# Designing a minibinder for a Coriobacteriia protein

The target is a putative nucleic acid-binding protein from Coriobacteriia.

Target sequence: MVVMDCSAVIEMCRNTQKGRALRQLLLEGEQVMAPDLLKIELRNVVWKYRRAGHLSEKEASLWIQTALGVVDSFVPSDVNIDEAYAEAVLREHPVYDMLYATLARRHACCLFTLDKRLVTVCQEMGVNCIEEVAL

Starting binder sequence: SNDSAEELQEILDMIEELGEALPELTIEEIERIIEGAQELLDFLEENPDDFTPEELQFFQEHFQFYKNNFSLALDTRRRK

Co-folded model of the target and the binder:
């Protein structure tokens, strides 16, 4: 089981070396978990691409559907929001990222993210946080 | 040429409609779409002079987008 943030899920939708490596993790049967915040963050990213003229409305809808389909379980924010807020205060890091980090810690699983600052904070928290899968 | 670009646009429109029906598509149907998208990407690479640079970039980006998304949907369905 792994936790993925929005950056990791979006990377899986791309034809990049990192994206292909993350897809291989899925094919090996790894379960994916995320805070339900991901549903909001993903839509905001796709909306920006749509407004920039890169996507039709139907393409945007497809991307949202396929990206969300990566996640096997969404965790309601109220499950760990108090812990996430406490860590955000302690570490002076955004609460949004701490929802992902504390979720991964609760389940003793890796967090995948392309955000190097989050990787660094996770090391301080004892969370195994990885920006890239070695193939 | 205008004929080549019109043909690819019709195919792109068809793939777009199939994307709307993604939940209803079978694994085999998704595989055929991925293969079709790849064949069109290969066609663009083999016949660049049939298109303007802007048309070539547009079709390459959109067929690659559909290939990536249908491939991810396929991988998701096949795990577990």
């Amino acid at each position: 089981m792994v936790v993925m943030d929005c950056s990791a899920v979006i990377e899986m939708c791309r034809n990049t070396q990192k994206g292909r490596a993350l897809r291989q993790l899925l094919l090996e049967g790894e379960q994916v978990m995320a805070p339900d915040l991901l549903k909001i963050e993903l839509r905001n990213v796709v909306w920006k691409y749509r407004r920039a003229g890169h996507l039709s409305e139907k393409e945007a809808s497809l991307w949202i559907q396929t990206a969300l389909g990566v996640v096997d379980s969404f965790v309601p924010s109220d499950v760990n929001i108090d812990e996430a807020y406490a860590e955000a205060v302690l570490r002076e890091h955004p609460v949004y990222d701490m929802l992902y980090a504390t979720l991964a810690r609760r389940h003793a699983c890796c967090l995948f993210t392309l955000d190097k600052r989050l990787v660094t904070v996770c090391q301080e928290m004892g969370v195994n946080c990885i920006e890239e899968v070695a193939l | 040429s205008n004929d080549s670009a019109e043909e690819l646009q019709e195919i792109l429109d068809m793939i777009e409609e199939l994307g709307e029906a993604l939940p209803e598509l079978t694994i085999e149907e998704i595989e055929r779409i991925i293969e079709g998208a790849q064949e069109l990407l290969d066609f663009l690479e083999e016949n660049p002079d049939d298109f303007t640079p802007e048309e070539l970039q547009f079709f390459q980006e959109h067929f690659q987008f559909y290939k990536n998304n249908f491939s991810l949907a396929l991988d998701t369905r096949r795990r577990k």

All structures and effects on binding described here come from computational prediction, not from measurement.

1. What happens when the binder's leucine 22 changes to glutamine and its phenylalanine 65 to leucine? The pair is predicted to weaken binding greatly compared with the starting design, which remains the reference. Gln22 forms a hydrogen bond to target Gln65, but the smaller Leu65 no longer reaches target Trp63. Losing that aromatic contact may be the cost, though the two changes cannot be separated.

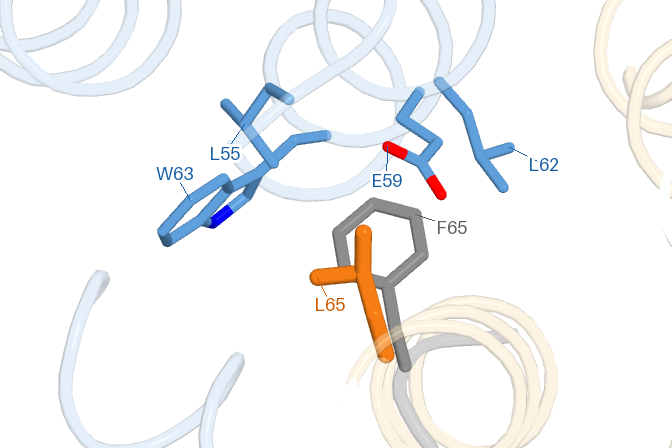
Phenylalanine 65 to leucine, with the old side chain gray, the new one orange, and target Leu55, Glu59, Leu62 and Trp63 blue. Dashes in these pictures mark polar contacts in a single prediction; the text follows the consensus of the predictions, so the two can differ.

2. What about glutamate 20 to histidine with serine 71 to isoleucine? This design is expected to hurt badly. His20 still rests against target Lys58 but gives up the salt bridge, a plausible source of the damage. Ile71, like the serine, only grazes target Arg23.

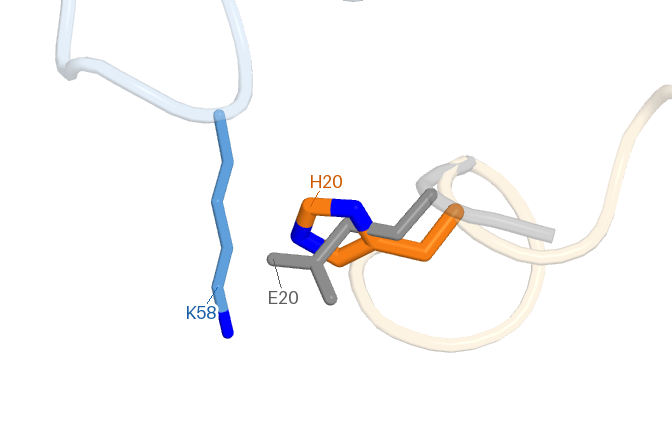
Glutamate 20 to histidine, beside target Lys58.

3. Does changing lysine 80 to arginine matter? It is predicted to be harmless, with no real gain, so the reference keeps lysine. That terminal lysine has no lasting contact with the target, and arginine merely brushes target Asp72.

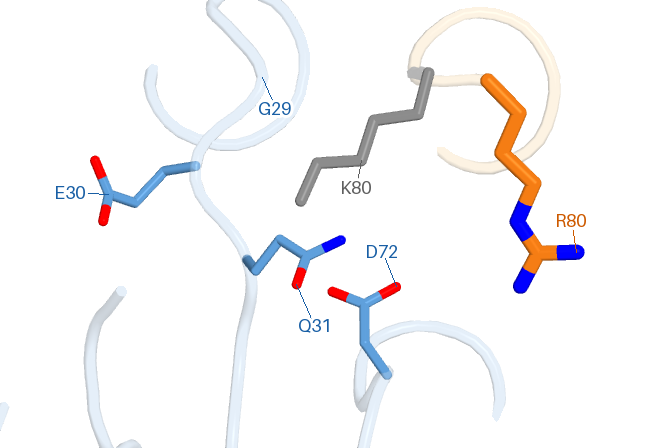
Lysine 80 to arginine, near target Gly29, Glu30, Gln31 and Asp72.

4. How does aspartate 49 to glycine fare? Predicted binding stays about the same, and the change is not kept. A few contacts shift elsewhere, but neither residue engages the target from this loop position.

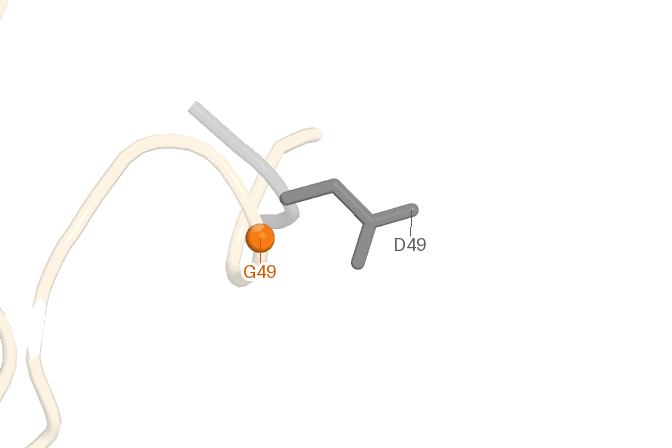
Aspartate 49 to glycine, with no target residue close enough to show.

5. What if phenylalanine 70 changes to valine and arginine 79 to proline? Together they are predicted to be harmful. Arg79 lies against target Leu26, hydrogen bonds to the backbone of Val70 and forms a salt bridge with Asp72, while proline does none of this. The binder's new valine also loses a faint contact with target Leu62, so both changes may contribute.

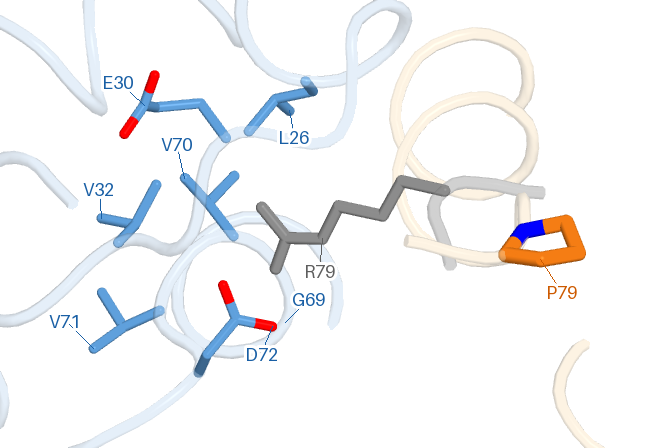
Arginine 79 to proline, near target Leu26, Val70 and Asp72.

6. What does leucine 72 to phenylalanine do? It is predicted to weaken binding sharply. Leu72, on the binder's third helix, nestles against target Cys13, Arg23 and Val70. The ring also reaches target Met12, Thr66 and Ala67, but binder Tyr66 and Asn68 lose hydrogen bonds to the target. The extra bulk may be pushing the helix out of position.

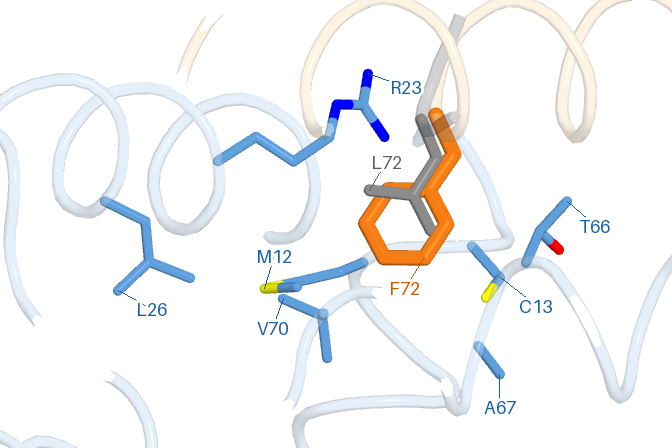
Leucine 72 to phenylalanine, among target Met12, Cys13, Arg23, Thr66, Ala67 and Val70.

7. How about asparagine 69 to phenylalanine with leucine 72 to tryptophan? The combination is predicted to be very harmful. In the reference, both positions sit closely against the target, with Asn69 meeting target Leu62, Trp63 and Thr66. The new design cannot be placed reliably on the target, so crowding by the two rings is only a guess.

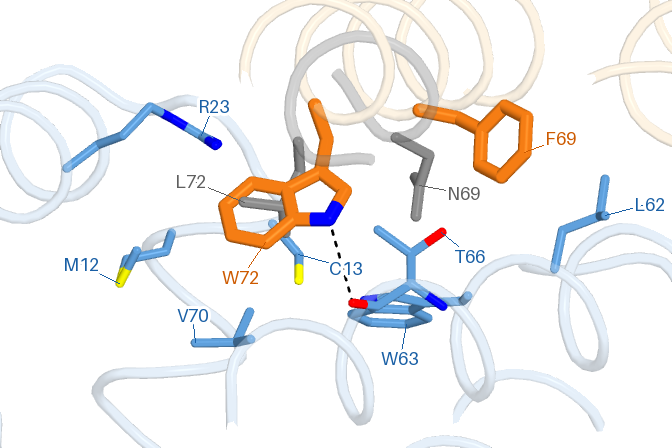
Asparagine 69 to phenylalanine and leucine 72 to tryptophan, near target Cys13, Trp63, Thr66 and Val70.

8. And asparagine 69 to leucine? This change is predicted to strengthen binding, and the design becomes the reference. Leu69 gives up a hydrogen bond to target Thr66, but stays against target Leu62, Trp63 and Thr66 and adds Cys13. Leucine is close to asparagine in size and probably suits this largely nonpolar patch better. Next door, binder Asn68 gains a hydrogen bond to the backbone of target Arg14.

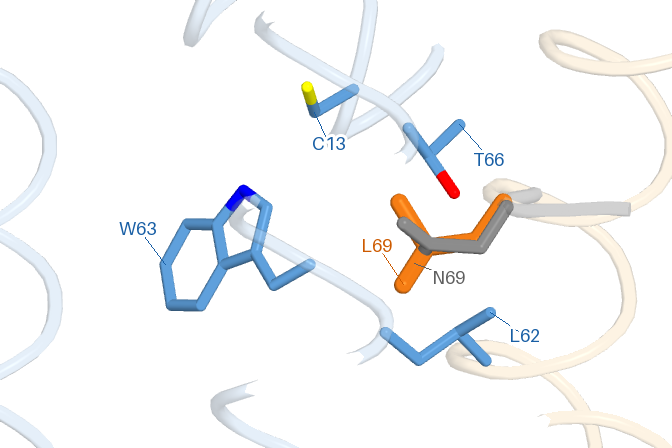
Asparagine 69 to leucine, among target Cys13, Leu62, Trp63 and Thr66.

9. What follows from changing asparagine 68 to valine and leucine 69 to alanine? The pair is expected to hurt a great deal. Valine cannot make the side-chain hydrogen bond to target Arg14, and alanine retains only target Leu62, letting go of Cys13, Trp63 and Thr66. Either loss could matter.

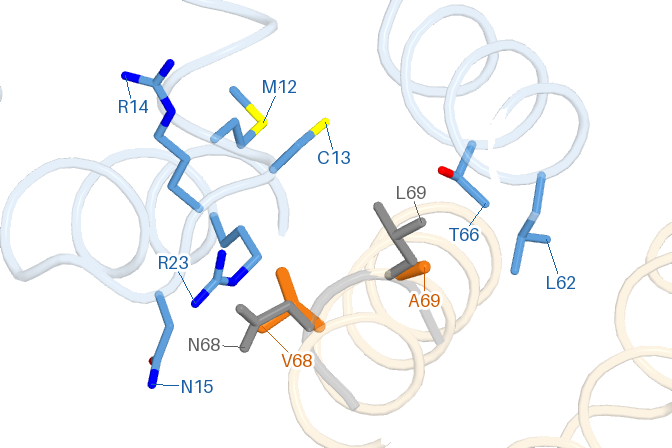
Asparagine 68 to valine and leucine 69 to alanine, near target Cys13, Arg14, Asn15 and Leu62.

10. How does leucine 72 to tryptophan do on its own? A large drop in binding is predicted. Trp72 touches the same target residues as Leu72 now does, while the binder's first helix loses contacts with target Ser56, Lys58 and Leu62. As with phenylalanine, a bulky ring here seems to disturb the fit elsewhere.

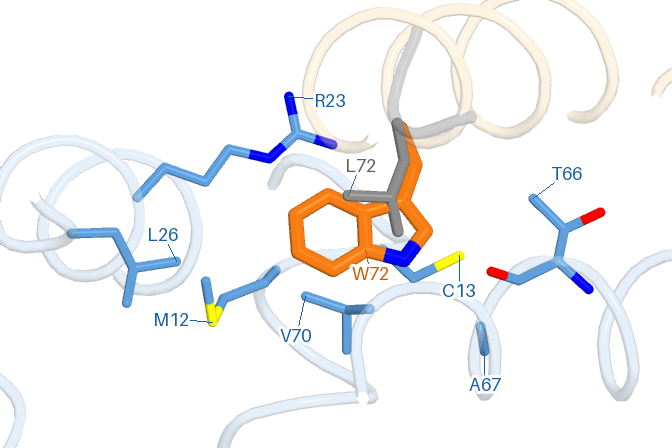
Leucine 72 to tryptophan, among target Met12, Cys13, Arg23, Thr66 and Val70.

11. What about phenylalanine 58 to tyrosine with threonine 76 to isoleucine? These are predicted to be helpful, and both enter the reference. Thr76 only skims the target, whereas Ile76 settles against target Gly69 and Val70, although binder Arg79 loses its hydrogen bond to that valine. Position 58 makes no stable contact either way. Better nonpolar packing at 76 is a reasonable explanation, but neither change is tested alone.

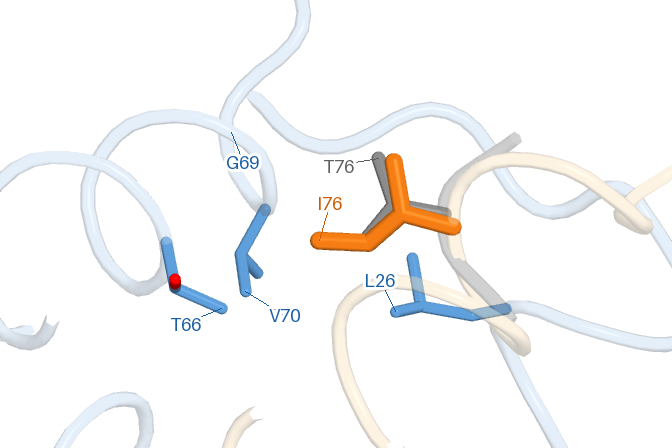
Threonine 76 to isoleucine, near target Leu26, Thr66, Gly69 and Val70.

12. Does leucine 22 to valine make a difference? It is predicted to be harmless, and the reference stands. Leu22, on the first helix, leans on target Leu62, which the shorter valine hardly reaches. That contact appears to contribute little.

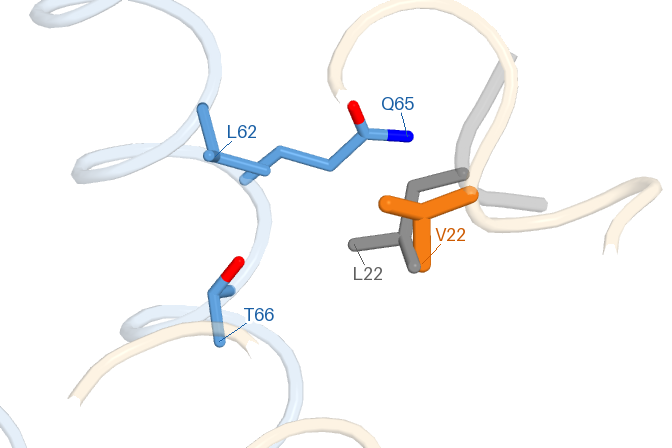
Leucine 22 to valine, near target Leu62, Gln65 and Thr66.

13. What is the effect of glutamate 20 to lysine? The change is expected to hurt. A salt bridge with target Lys58 gives way to two positive charges side by side, which probably repel. Binder Glu17 picks up a salt bridge to that target lysine, apparently without making up the loss.

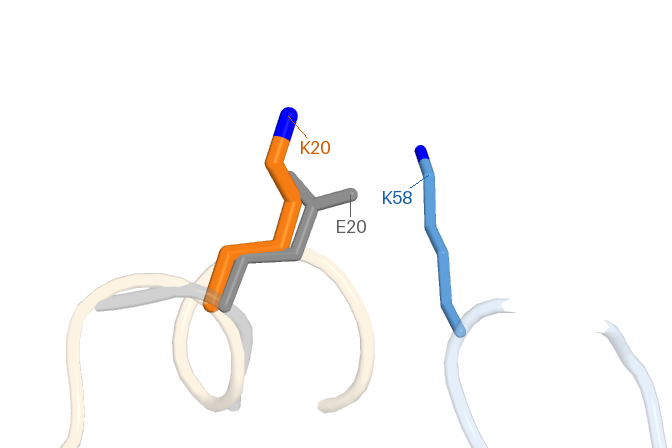
Glutamate 20 to lysine, beside target Lys58.

14. What if glutamate 20 changes to tryptophan and arginine 79 to asparagine? This design is predicted to weaken binding. Trp20 lies against target Lys58 and Ser61, and Asn79 against target Leu26 and Leu27, but the original salt bridges to target Lys58 and Asp72 are gone. Binder Glu17 and Lys80 form substitutes, which do not seem to be enough.

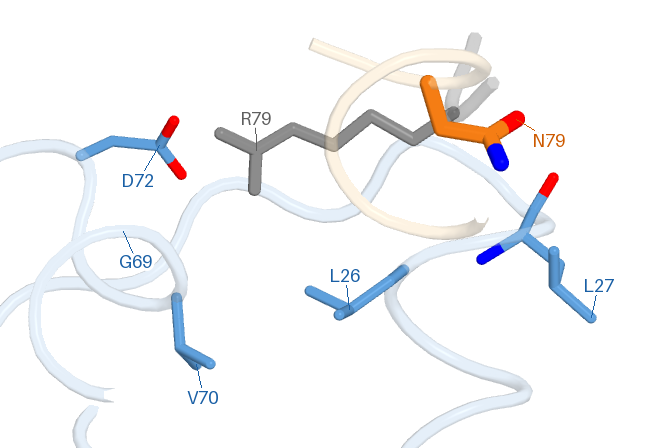
Arginine 79 to asparagine, near target Leu26, Leu27 and Asp72.

15. How does leucine 22 to valine fare alongside glycine 36 to valine? The pair is expected neither to help nor to hurt, and is not kept. Val22 again loosens the contact with target Leu62, while position 36, on the second helix, stays out of the interface.

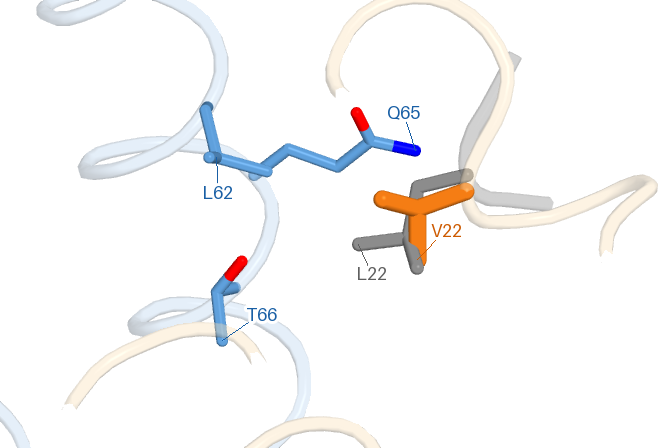
Leucine 22 to valine, with target Leu62, Gln65 and Thr66.

16. And asparagine 2 to serine with leucine 22 to valine? Predicted binding is essentially unchanged, so the reference holds. Position 2 has no persistent partner on the target before or after, and Val22 keeps only a glancing contact with target Leu62.

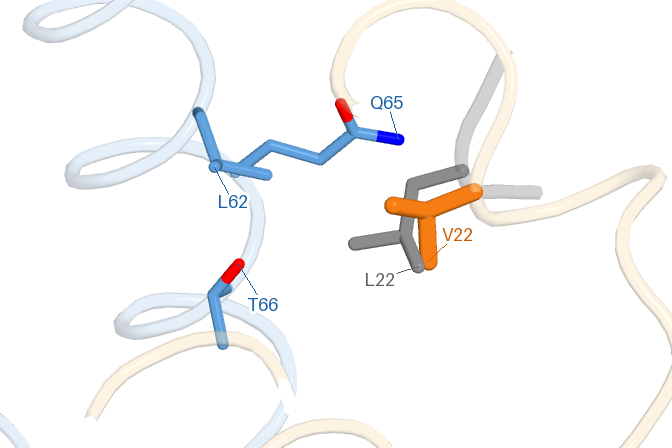
Leucine 22 to valine, beside target Leu62, Gln65 and Thr66.

17. What does serine 71 to alanine do? It is predicted to be harmful. In the current reference, Ser71 hydrogen bonds to target Arg23, and alanine lacks the hydroxyl to do so. The backbone of binder Asn68 also loses its bond to that arginine, suggesting that the serine helps hold it in place.

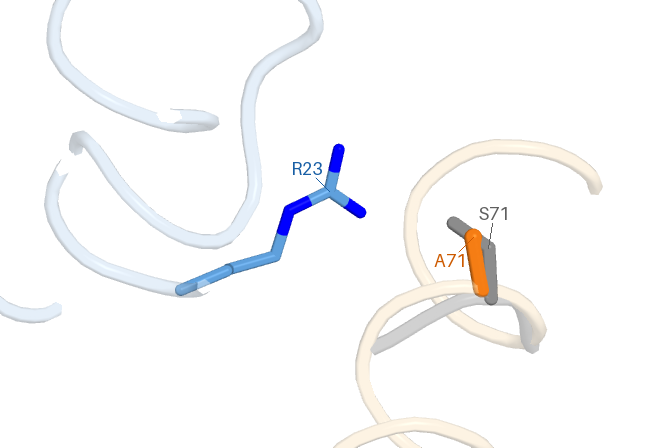
Serine 71 to alanine, beside target Arg23.

18. What comes of changing glutamate 39 to alanine? The change is predicted to be harmless but brings no advantage, and it is left out. Neither side chain makes a lasting contact with the target from this spot on the second helix.

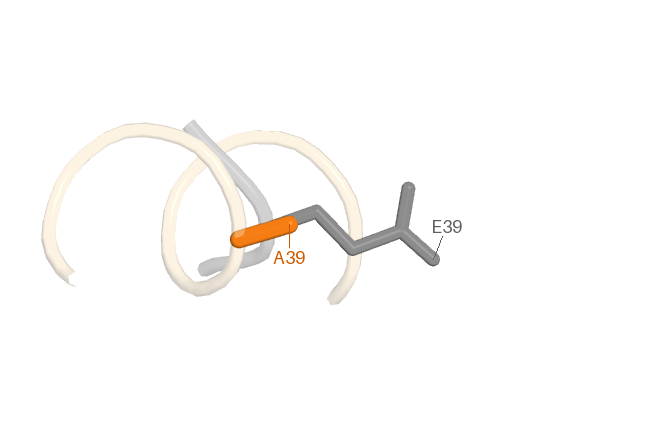
Glutamate 39 to alanine, with no target residue near enough to draw.

The best design overall is design 11, which carries phenylalanine 58 to tyrosine, asparagine 69 to leucine and threonine 76 to isoleucine. It is predicted to bind more strongly than the starting design, and its interface is modelled with confidence.

Final binder sequence: SNDSAEELQEILDMIEELGEALPELTIEEIERIIEGAQELLDFLEENPDDFTPEELQYFQEHFQFYKNLFSLALDIRRRK

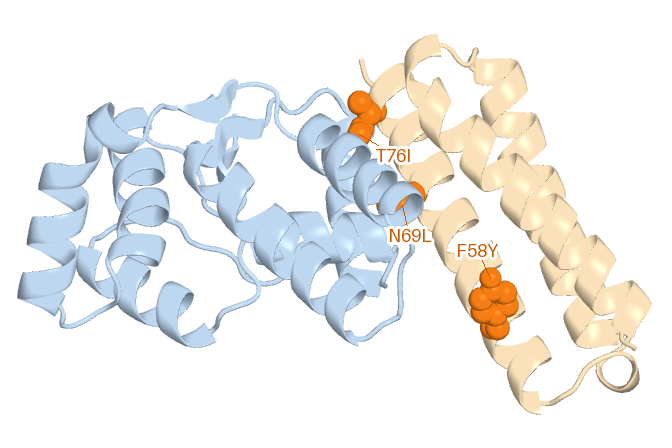
The final complex, with the target pale blue, the binder pale orange and the side chains that differ from the start as orange spheres.

For this target, the predictions favor a binder whose third helix presents medium-sized nonpolar side chains: Leu69 against target Cys13, Leu62 and Trp63, Leu72 against target Met12, Cys13 and Val70, and probably Ile76 against target Gly69 and Val70. The binder's aromatic Phe65 and hydrogen-bonding Asn68 also look worth keeping, though both are changed only in pairs.

Around that core, the predictions favor polar partners for the target's charges: Glu20 for target Lys58, Ser71 for target Arg23 and, less certainly, Arg79 for target Asp72. Binder positions 2, 22, 36, 39, 49 and 80 tolerate the changes tried without benefiting. The things to avoid, by these predictions, are aromatic rings at 72, a positive charge at 20, loss of the hydroxyl at 71, and probably a side chain much smaller or larger than leucine at 69.